Mutating an antibody Fv against a bacterial DUF4911 protein

The target is a bacterial DUF4911 domain-containing protein, with this sequence: MSETTATDQLRPIFLKLPPDNIVQLKFTLESYEGLGILRTLDSDTGEVVILALEDTLADVESLLESIKGELGMRKIEAPESLEGDWLLMGM

The site spans strands, helices and loops, and mixes hydrophobic side chains with charged ones. The binder, an antibody Fv, starts as: VH: QVQLQQSAAELARPGASVKMSCKASGYNFTTRLMHWIKQRPGQGLEWIGYILAIFGDAEYNQKFRDKTTLTADKSSSTAYMQLSSLTSEDSAVYYCARLPVEDGQESYWGQGTLVTVSA VL: QAVVTQESALTTSPGETVTLTCRSSTGAVTTSNYANWVQEKPDHLFTGLIGGTSNRLPGVPARFSGSLIGDKAALTITGAQTEDEAIYFCALHGLFTTVFGGGTKLTVL

Numbering runs sequentially along each chain. Binder residues are marked VH or VL, and unmarked residues are the target's. All structures and outcomes here are computed predictions, not measurements. Each variant is built on the incumbent, the best design so far, and compared with it.

Variant 1 changes VH Asp57 to Phe and VH Val101 to Pro. The aspartate forms a salt bridge with Arg11, and the valine rests against Glu77. Does the variant gain or lose affinity?

Result: It gains predicted affinity and becomes the incumbent. VH Phe57 lies across Gln9, Arg11 and Pro12, while VH Pro101 keeps the Glu77 contact. Broader packing may outweigh the lost salt bridge, and proline may stiffen CDR-H3, but their shares cannot be separated here.

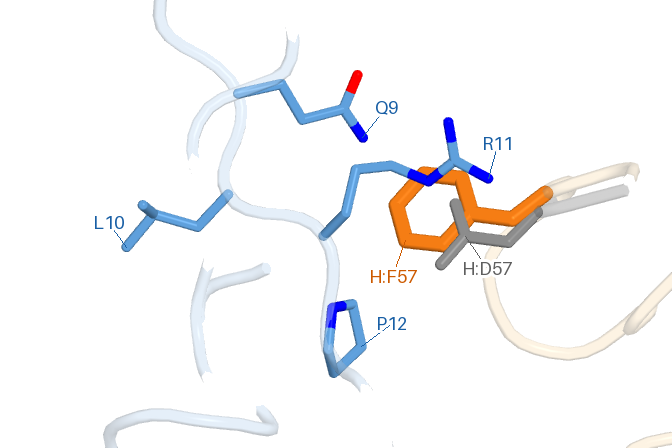
VH Asp57 to Phe beside Gln9, Arg11 and Pro12, with the old side chain gray, the new one orange and target residues blue. In every panel, a dashed line is a polar contact in that particular model; the text counts only contacts that most of the models share.

Variant 2 changes VH Leu52 to Thr, at a CDR-H2 position that only grazes Ala78. Does this make a weaker binder?

Result: No, it is predicted to be stronger, and the mutation is kept. The threonine makes no lasting contact with the target, so the contacts do not explain the gain.

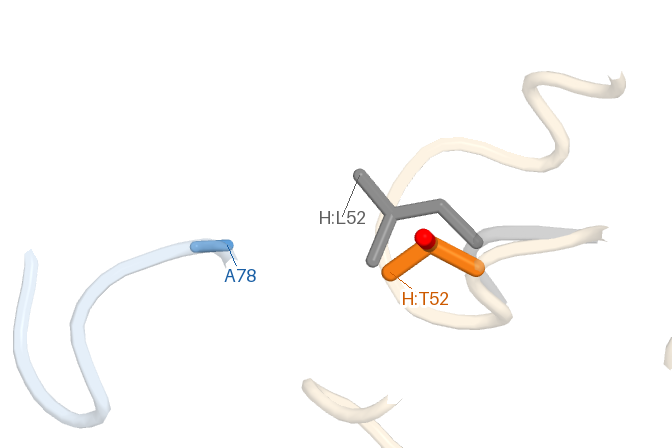
VH Leu52 to Thr near Ala78.

Say we mutate VH Leu33 to His and VH Phe57 to Glu. The leucine touches Glu77 and hydrogen-bonds to it through the backbone, and the phenylalanine leans on Arg11. Gain, loss, or no real change?

Result: A predicted loss, so the incumbent stays. VH His33 keeps the Glu77 contacts, and VH Glu57 meets Arg11 without forming a salt bridge. One or both positions may prefer a nonpolar side chain.

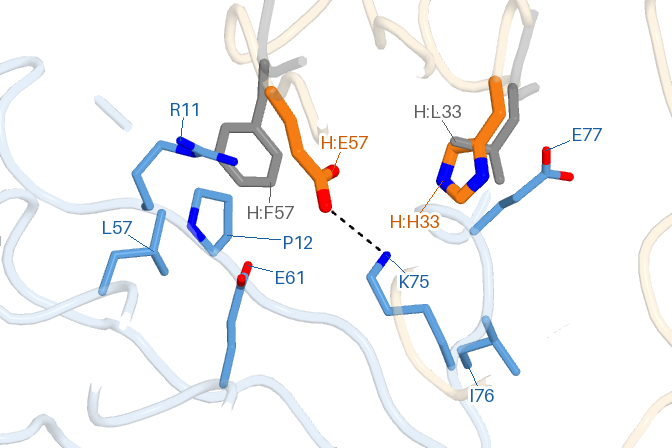
VH Phe57 to Glu and VH Leu33 to His, with Arg11, Pro12, Lys75 and Glu77.

Imagine a variant that differs only by VH Leu33 to Met and VH Asp103 to Pro. The leucine sits against Glu77, and the aspartate has no steady partner on the target. How does its affinity compare?

Result: Modelled affinity is higher, and both mutations are carried forward. VH Met33 holds Glu77 as leucine does, VH Pro103 brushes Arg74, and VH Pro101 now lies along Lys75, Ile76 and Glu77. A flexible methionine, a stiffer loop, or both may help CDR-H3 settle.

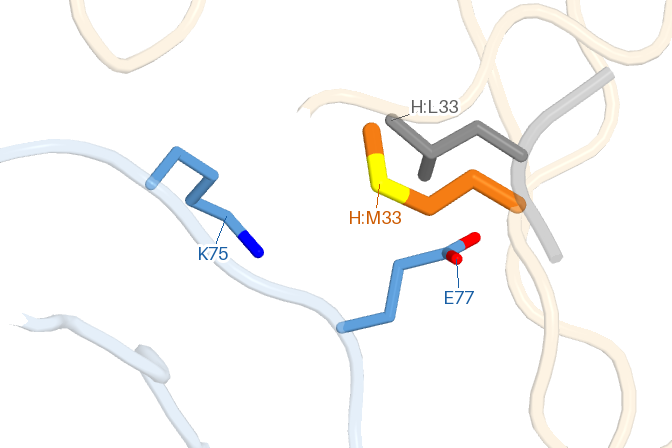
VH Leu33 to Met beside Lys75 and Glu77.

Variant 5 changes VH Met33 to Leu and VH Phe57 to Asp. The methionine contacts Glu77, and the ring covers Gln9, Arg11 and Pro12. Is this a gain, a loss, or neutral?

Result: A large predicted loss. VH Leu33 retains Glu77, but VH Asp57 reaches only Arg11, and the backbones of VL Ser32 and VL His93 lose their hydrogen bonds to Lys68. Removing the ring probably contributes, though the mutations are not separated.

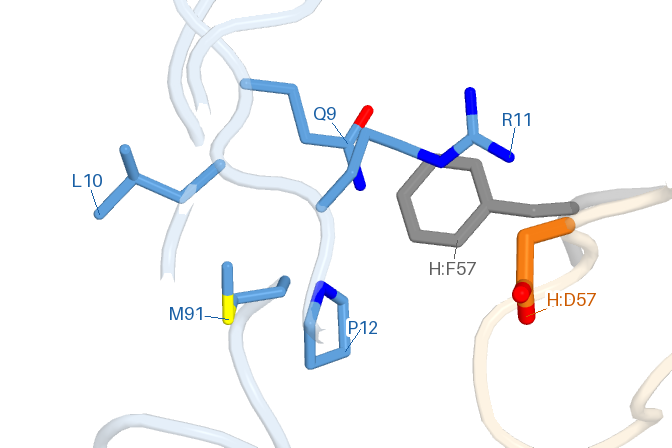
VH Phe57 to Asp beside Gln9, Arg11 and Pro12.

If we change only VH Met33 to Phe, at its contact with Glu77, is the binder stronger or weaker?

Result: Weaker, by prediction. The ring reaches Lys75 and Ile76 as well as Glu77, but VH Pro101 loses its hold on Lys75 and Ile76. The bulkier residue appears to compete with CDR-H3 for the same surface.

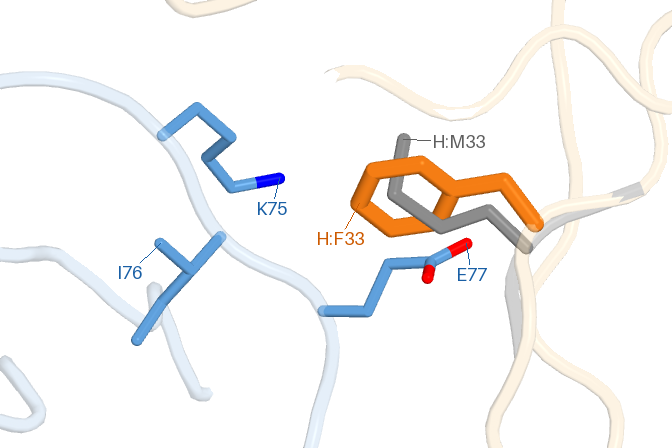
VH Met33 to Phe beside Lys75, Ile76 and Glu77.

Variant 7 changes VH Met33 to Lys, again next to the acidic Glu77. Does it gain or lose affinity?

Result: It loses a great deal of predicted affinity. The backbone hydrogen bond survives, but the lysine makes no salt bridge and lands near Lys75, while VH Pro101 comes away from the target. Repulsion between like charges and disturbed packing are the likely causes.

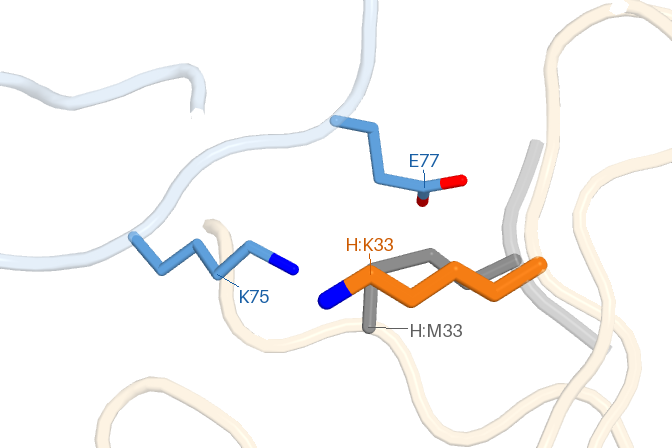
VH Met33 to Lys beside Lys75 and Glu77.

Variant 8 changes VH Phe55 to Ile and VL Gly94 to Arg. The phenylalanine nestles among Pro12, Phe14, Ala78, Leu82 and Met91, and the glycine skims Glu65 and Lys68. Does this weaken the binder?

Result: Yes, computed binding is far weaker. VH Ile55 keeps Pro12 and Phe14 and finds Trp86, but gives up the rest of the patch. VL Arg94 touches Glu65 and forms a salt bridge with Glu61. That bridge may not repay the lost hydrophobic cover, or arginine may itself strain CDR-L3.

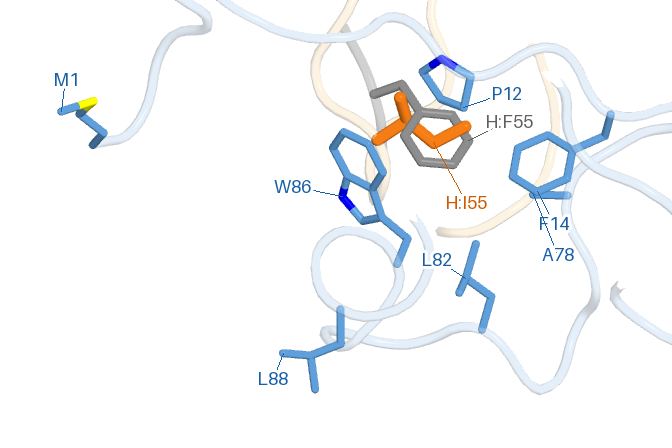
VH Phe55 to Ile among Pro12, Phe14, Ala78, Leu82 and Trp86.

Say we mutate VH Thr31 to Tyr and VL Tyr34 to Trp. The threonine lightly touches the loop from Glu77 to Glu80, and VL Tyr34 rests on Arg74. Gain, loss, or no real change?

Result: No real change is predicted, and neither mutation is kept. VH Tyr31 lies against Ala78, Pro79 and Glu80 and hydrogen-bonds to Glu83, while VL Trp34 stays on Arg74. VH Arg32 and VH Phe55 lose contacts with Ala78, which may cancel any benefit.

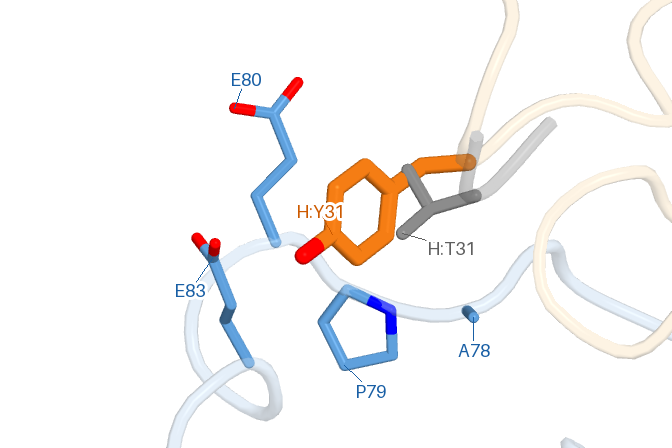
VH Thr31 to Tyr beside Ala78, Pro79, Glu80 and Glu83.

Imagine changing only VL Phe96 to Tyr, where the ring fits among Ile13, Glu61, Leu64 and Lys75. How does affinity compare with the incumbent's?

Result: Expected affinity is much lower. Tyrosine loses Leu64, and neighbouring VL Leu95 loses Met73. The added hydroxyl probably fits poorly in this partly hydrophobic pocket and shifts the ring.

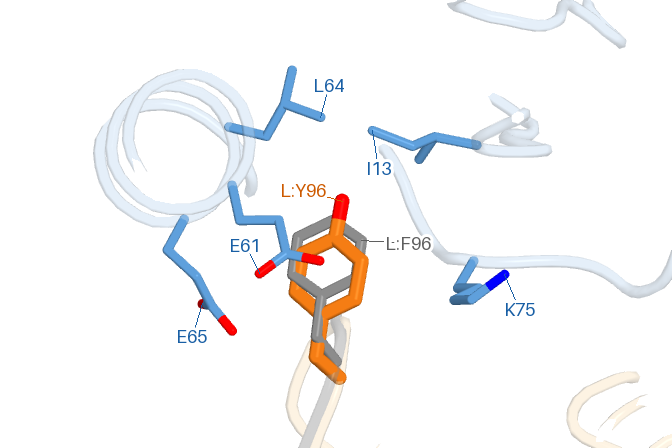
VL Phe96 to Tyr among Ile13, Glu61, Leu64 and Lys75.

Variant 11 changes VH Pro100 to His, replacing a residue that scarcely reaches Glu77. Would you label it gain, loss, or neutral?

Result: A predicted loss. Histidine finds no stable contact, and VH Pro101 slips off Ile76. The original proline may matter by shaping the loop for its neighbour.

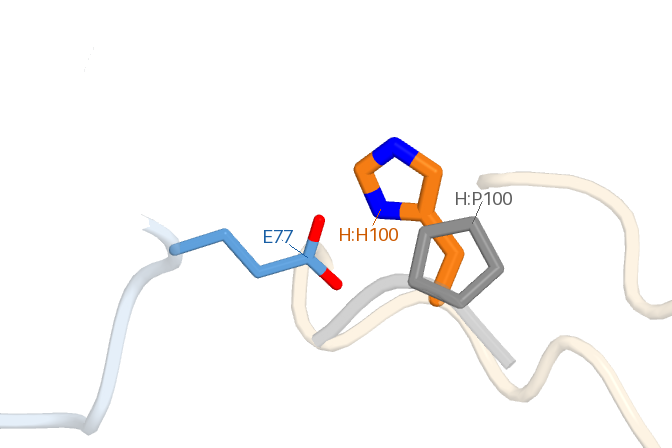
VH Pro100 to His near Glu77.

If we change VL Phe96 to Lys, amid Ile13, Glu61, Leu64 and Lys75, is the binder stronger or weaker?

Result: Far weaker in the prediction. The Fv cannot be placed reliably on the target, so new contacts are unknown. A charged chain is plausibly a poor substitute for a ring beside Ile13 and Leu64.

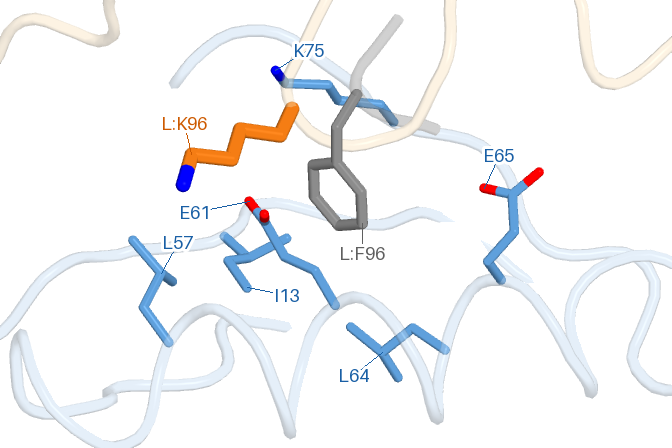
VL Phe96 to Lys with Ile13, Glu61, Leu64 and Lys75.

Variant 13 changes VH Gly56 to Tyr and VL Phe96 to Asn. The glycine has no regular target contact, while the phenylalanine fills the pocket by Ile13 and Leu64. Is affinity gained or lost?

Result: Predicted affinity falls sharply, and the binding geometry is again uncertain. Given the other VL Phe96 variants, removing that residue could be enough, although the glycine mutation may also cost something.

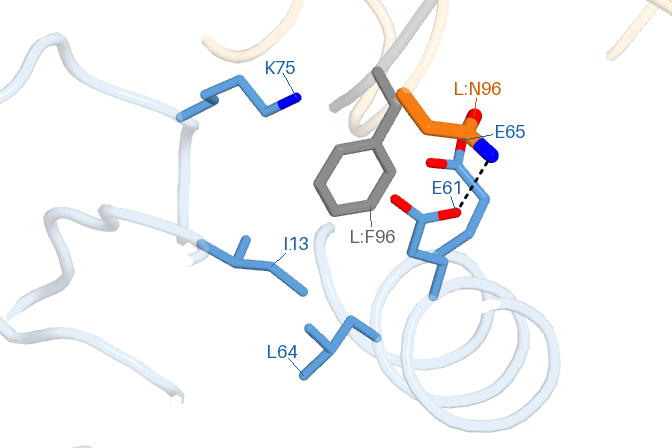
VL Phe96 to Asn with Ile13, Glu61, Leu64 and Lys75.

Variant 14 changes VH Phe57 to Asp and VH Pro101 to Val. The ring spans Gln9, Arg11 and Pro12, and the proline spans Lys75 to Glu77. Is this a weaker binder?

Result: Yes, it is modelled as weaker. VH Asp57 hardly meets Arg11. VH Val101 keeps Glu77 and adds a backbone hydrogen bond to Arg74, but leaves Lys75 and Ile76. Reduced packing at either position could account for the decline.

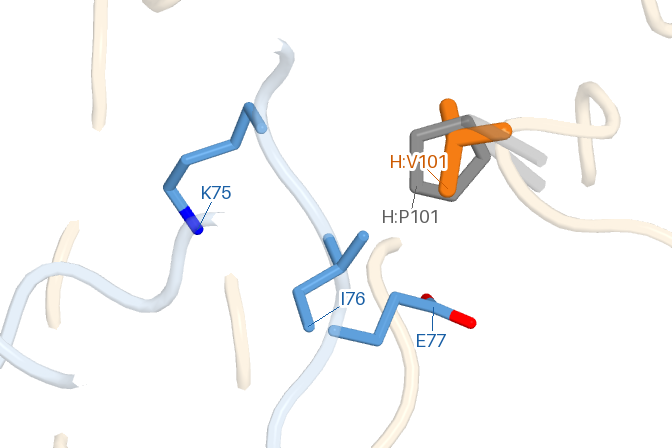
VH Pro101 to Val beside Lys75, Ile76 and Glu77.

Say we mutate VH Met33 to Phe and VH Phe57 to Asp, replacing the residues on Glu77 and on Gln9, Arg11 and Pro12, respectively. Gain, loss, or no real change?

Result: A large predicted loss. VH Phe33 contacts Lys75 and Glu77, VH Pro101 loses Lys75 and Ile76, and VH Asp57 only grazes Arg11. This fares worse than VH Met33 to Phe alone, which suggests that VH Phe57 has value of its own.

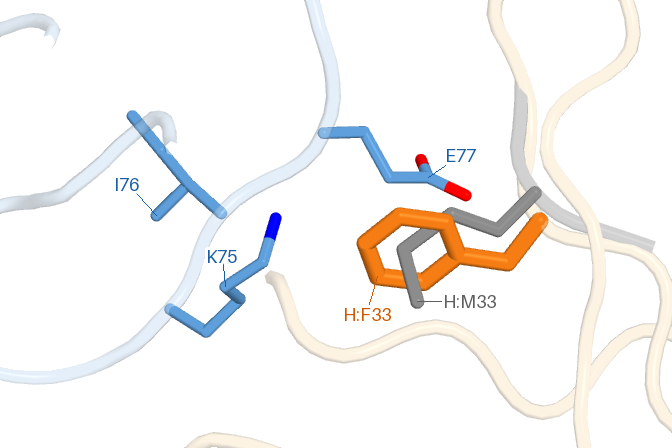
VH Met33 to Phe with Lys75, Ile76 and Glu77.

The best design overall is variant 4, which carries VH Leu33 to Met, VH Leu52 to Thr, VH Asp57 to Phe, VH Val101 to Pro and VH Asp103 to Pro. It is predicted to bind far better than the start, with a confidently modelled interface. Its sequence is: VH: QVQLQQSAAELARPGASVKMSCKASGYNFTTRMMHWIKQRPGQGLEWIGYITAIFGFAEYNQKFRDKTTLTADKSSSTAYMQLSSLTSEDSAVYYCARLPPEPGQESYWGQGTLVTVSA VL: QAVVTQESALTTSPGETVTLTCRSSTGAVTTSNYANWVQEKPDHLFTGLIGGTSNRLPGVPARFSGSLIGDKAALTITGAQTEDEAIYFCALHGLFTTVFGGGTKLTVL

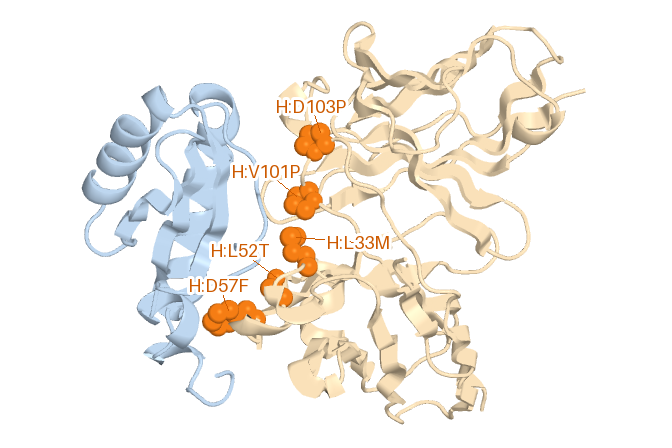
The final complex, with the target pale blue, the binder pale orange and the mutated side chains as orange spheres.

Against this target, the predictions favor phenylalanines that cover nonpolar surface: VL Phe96 by Ile13 and Leu64, VH Phe57 across Arg11 and Pro12 and, less certainly, VH Phe55 around Phe14 and Leu82. Along Lys75 to Glu77, they favor a flexible, uncharged VH Met33 beside a proline-rich CDR-H3, and at the periphery they prefer the small VH Thr52 to leucine. VH Arg32 and VH Arg98 form salt bridges with Glu77, and VL Leu95 sits against Leu64 and Met73, though no variant tests these residues.

The predictions disfavor an aromatic ring or positive charge at VH position 33, an acid at VH position 57, and even an added hydroxyl on VL Phe96. A nearby opposite charge is weak grounds for giving up packing, and new contacts appear to help little when neighbouring residues lose theirs.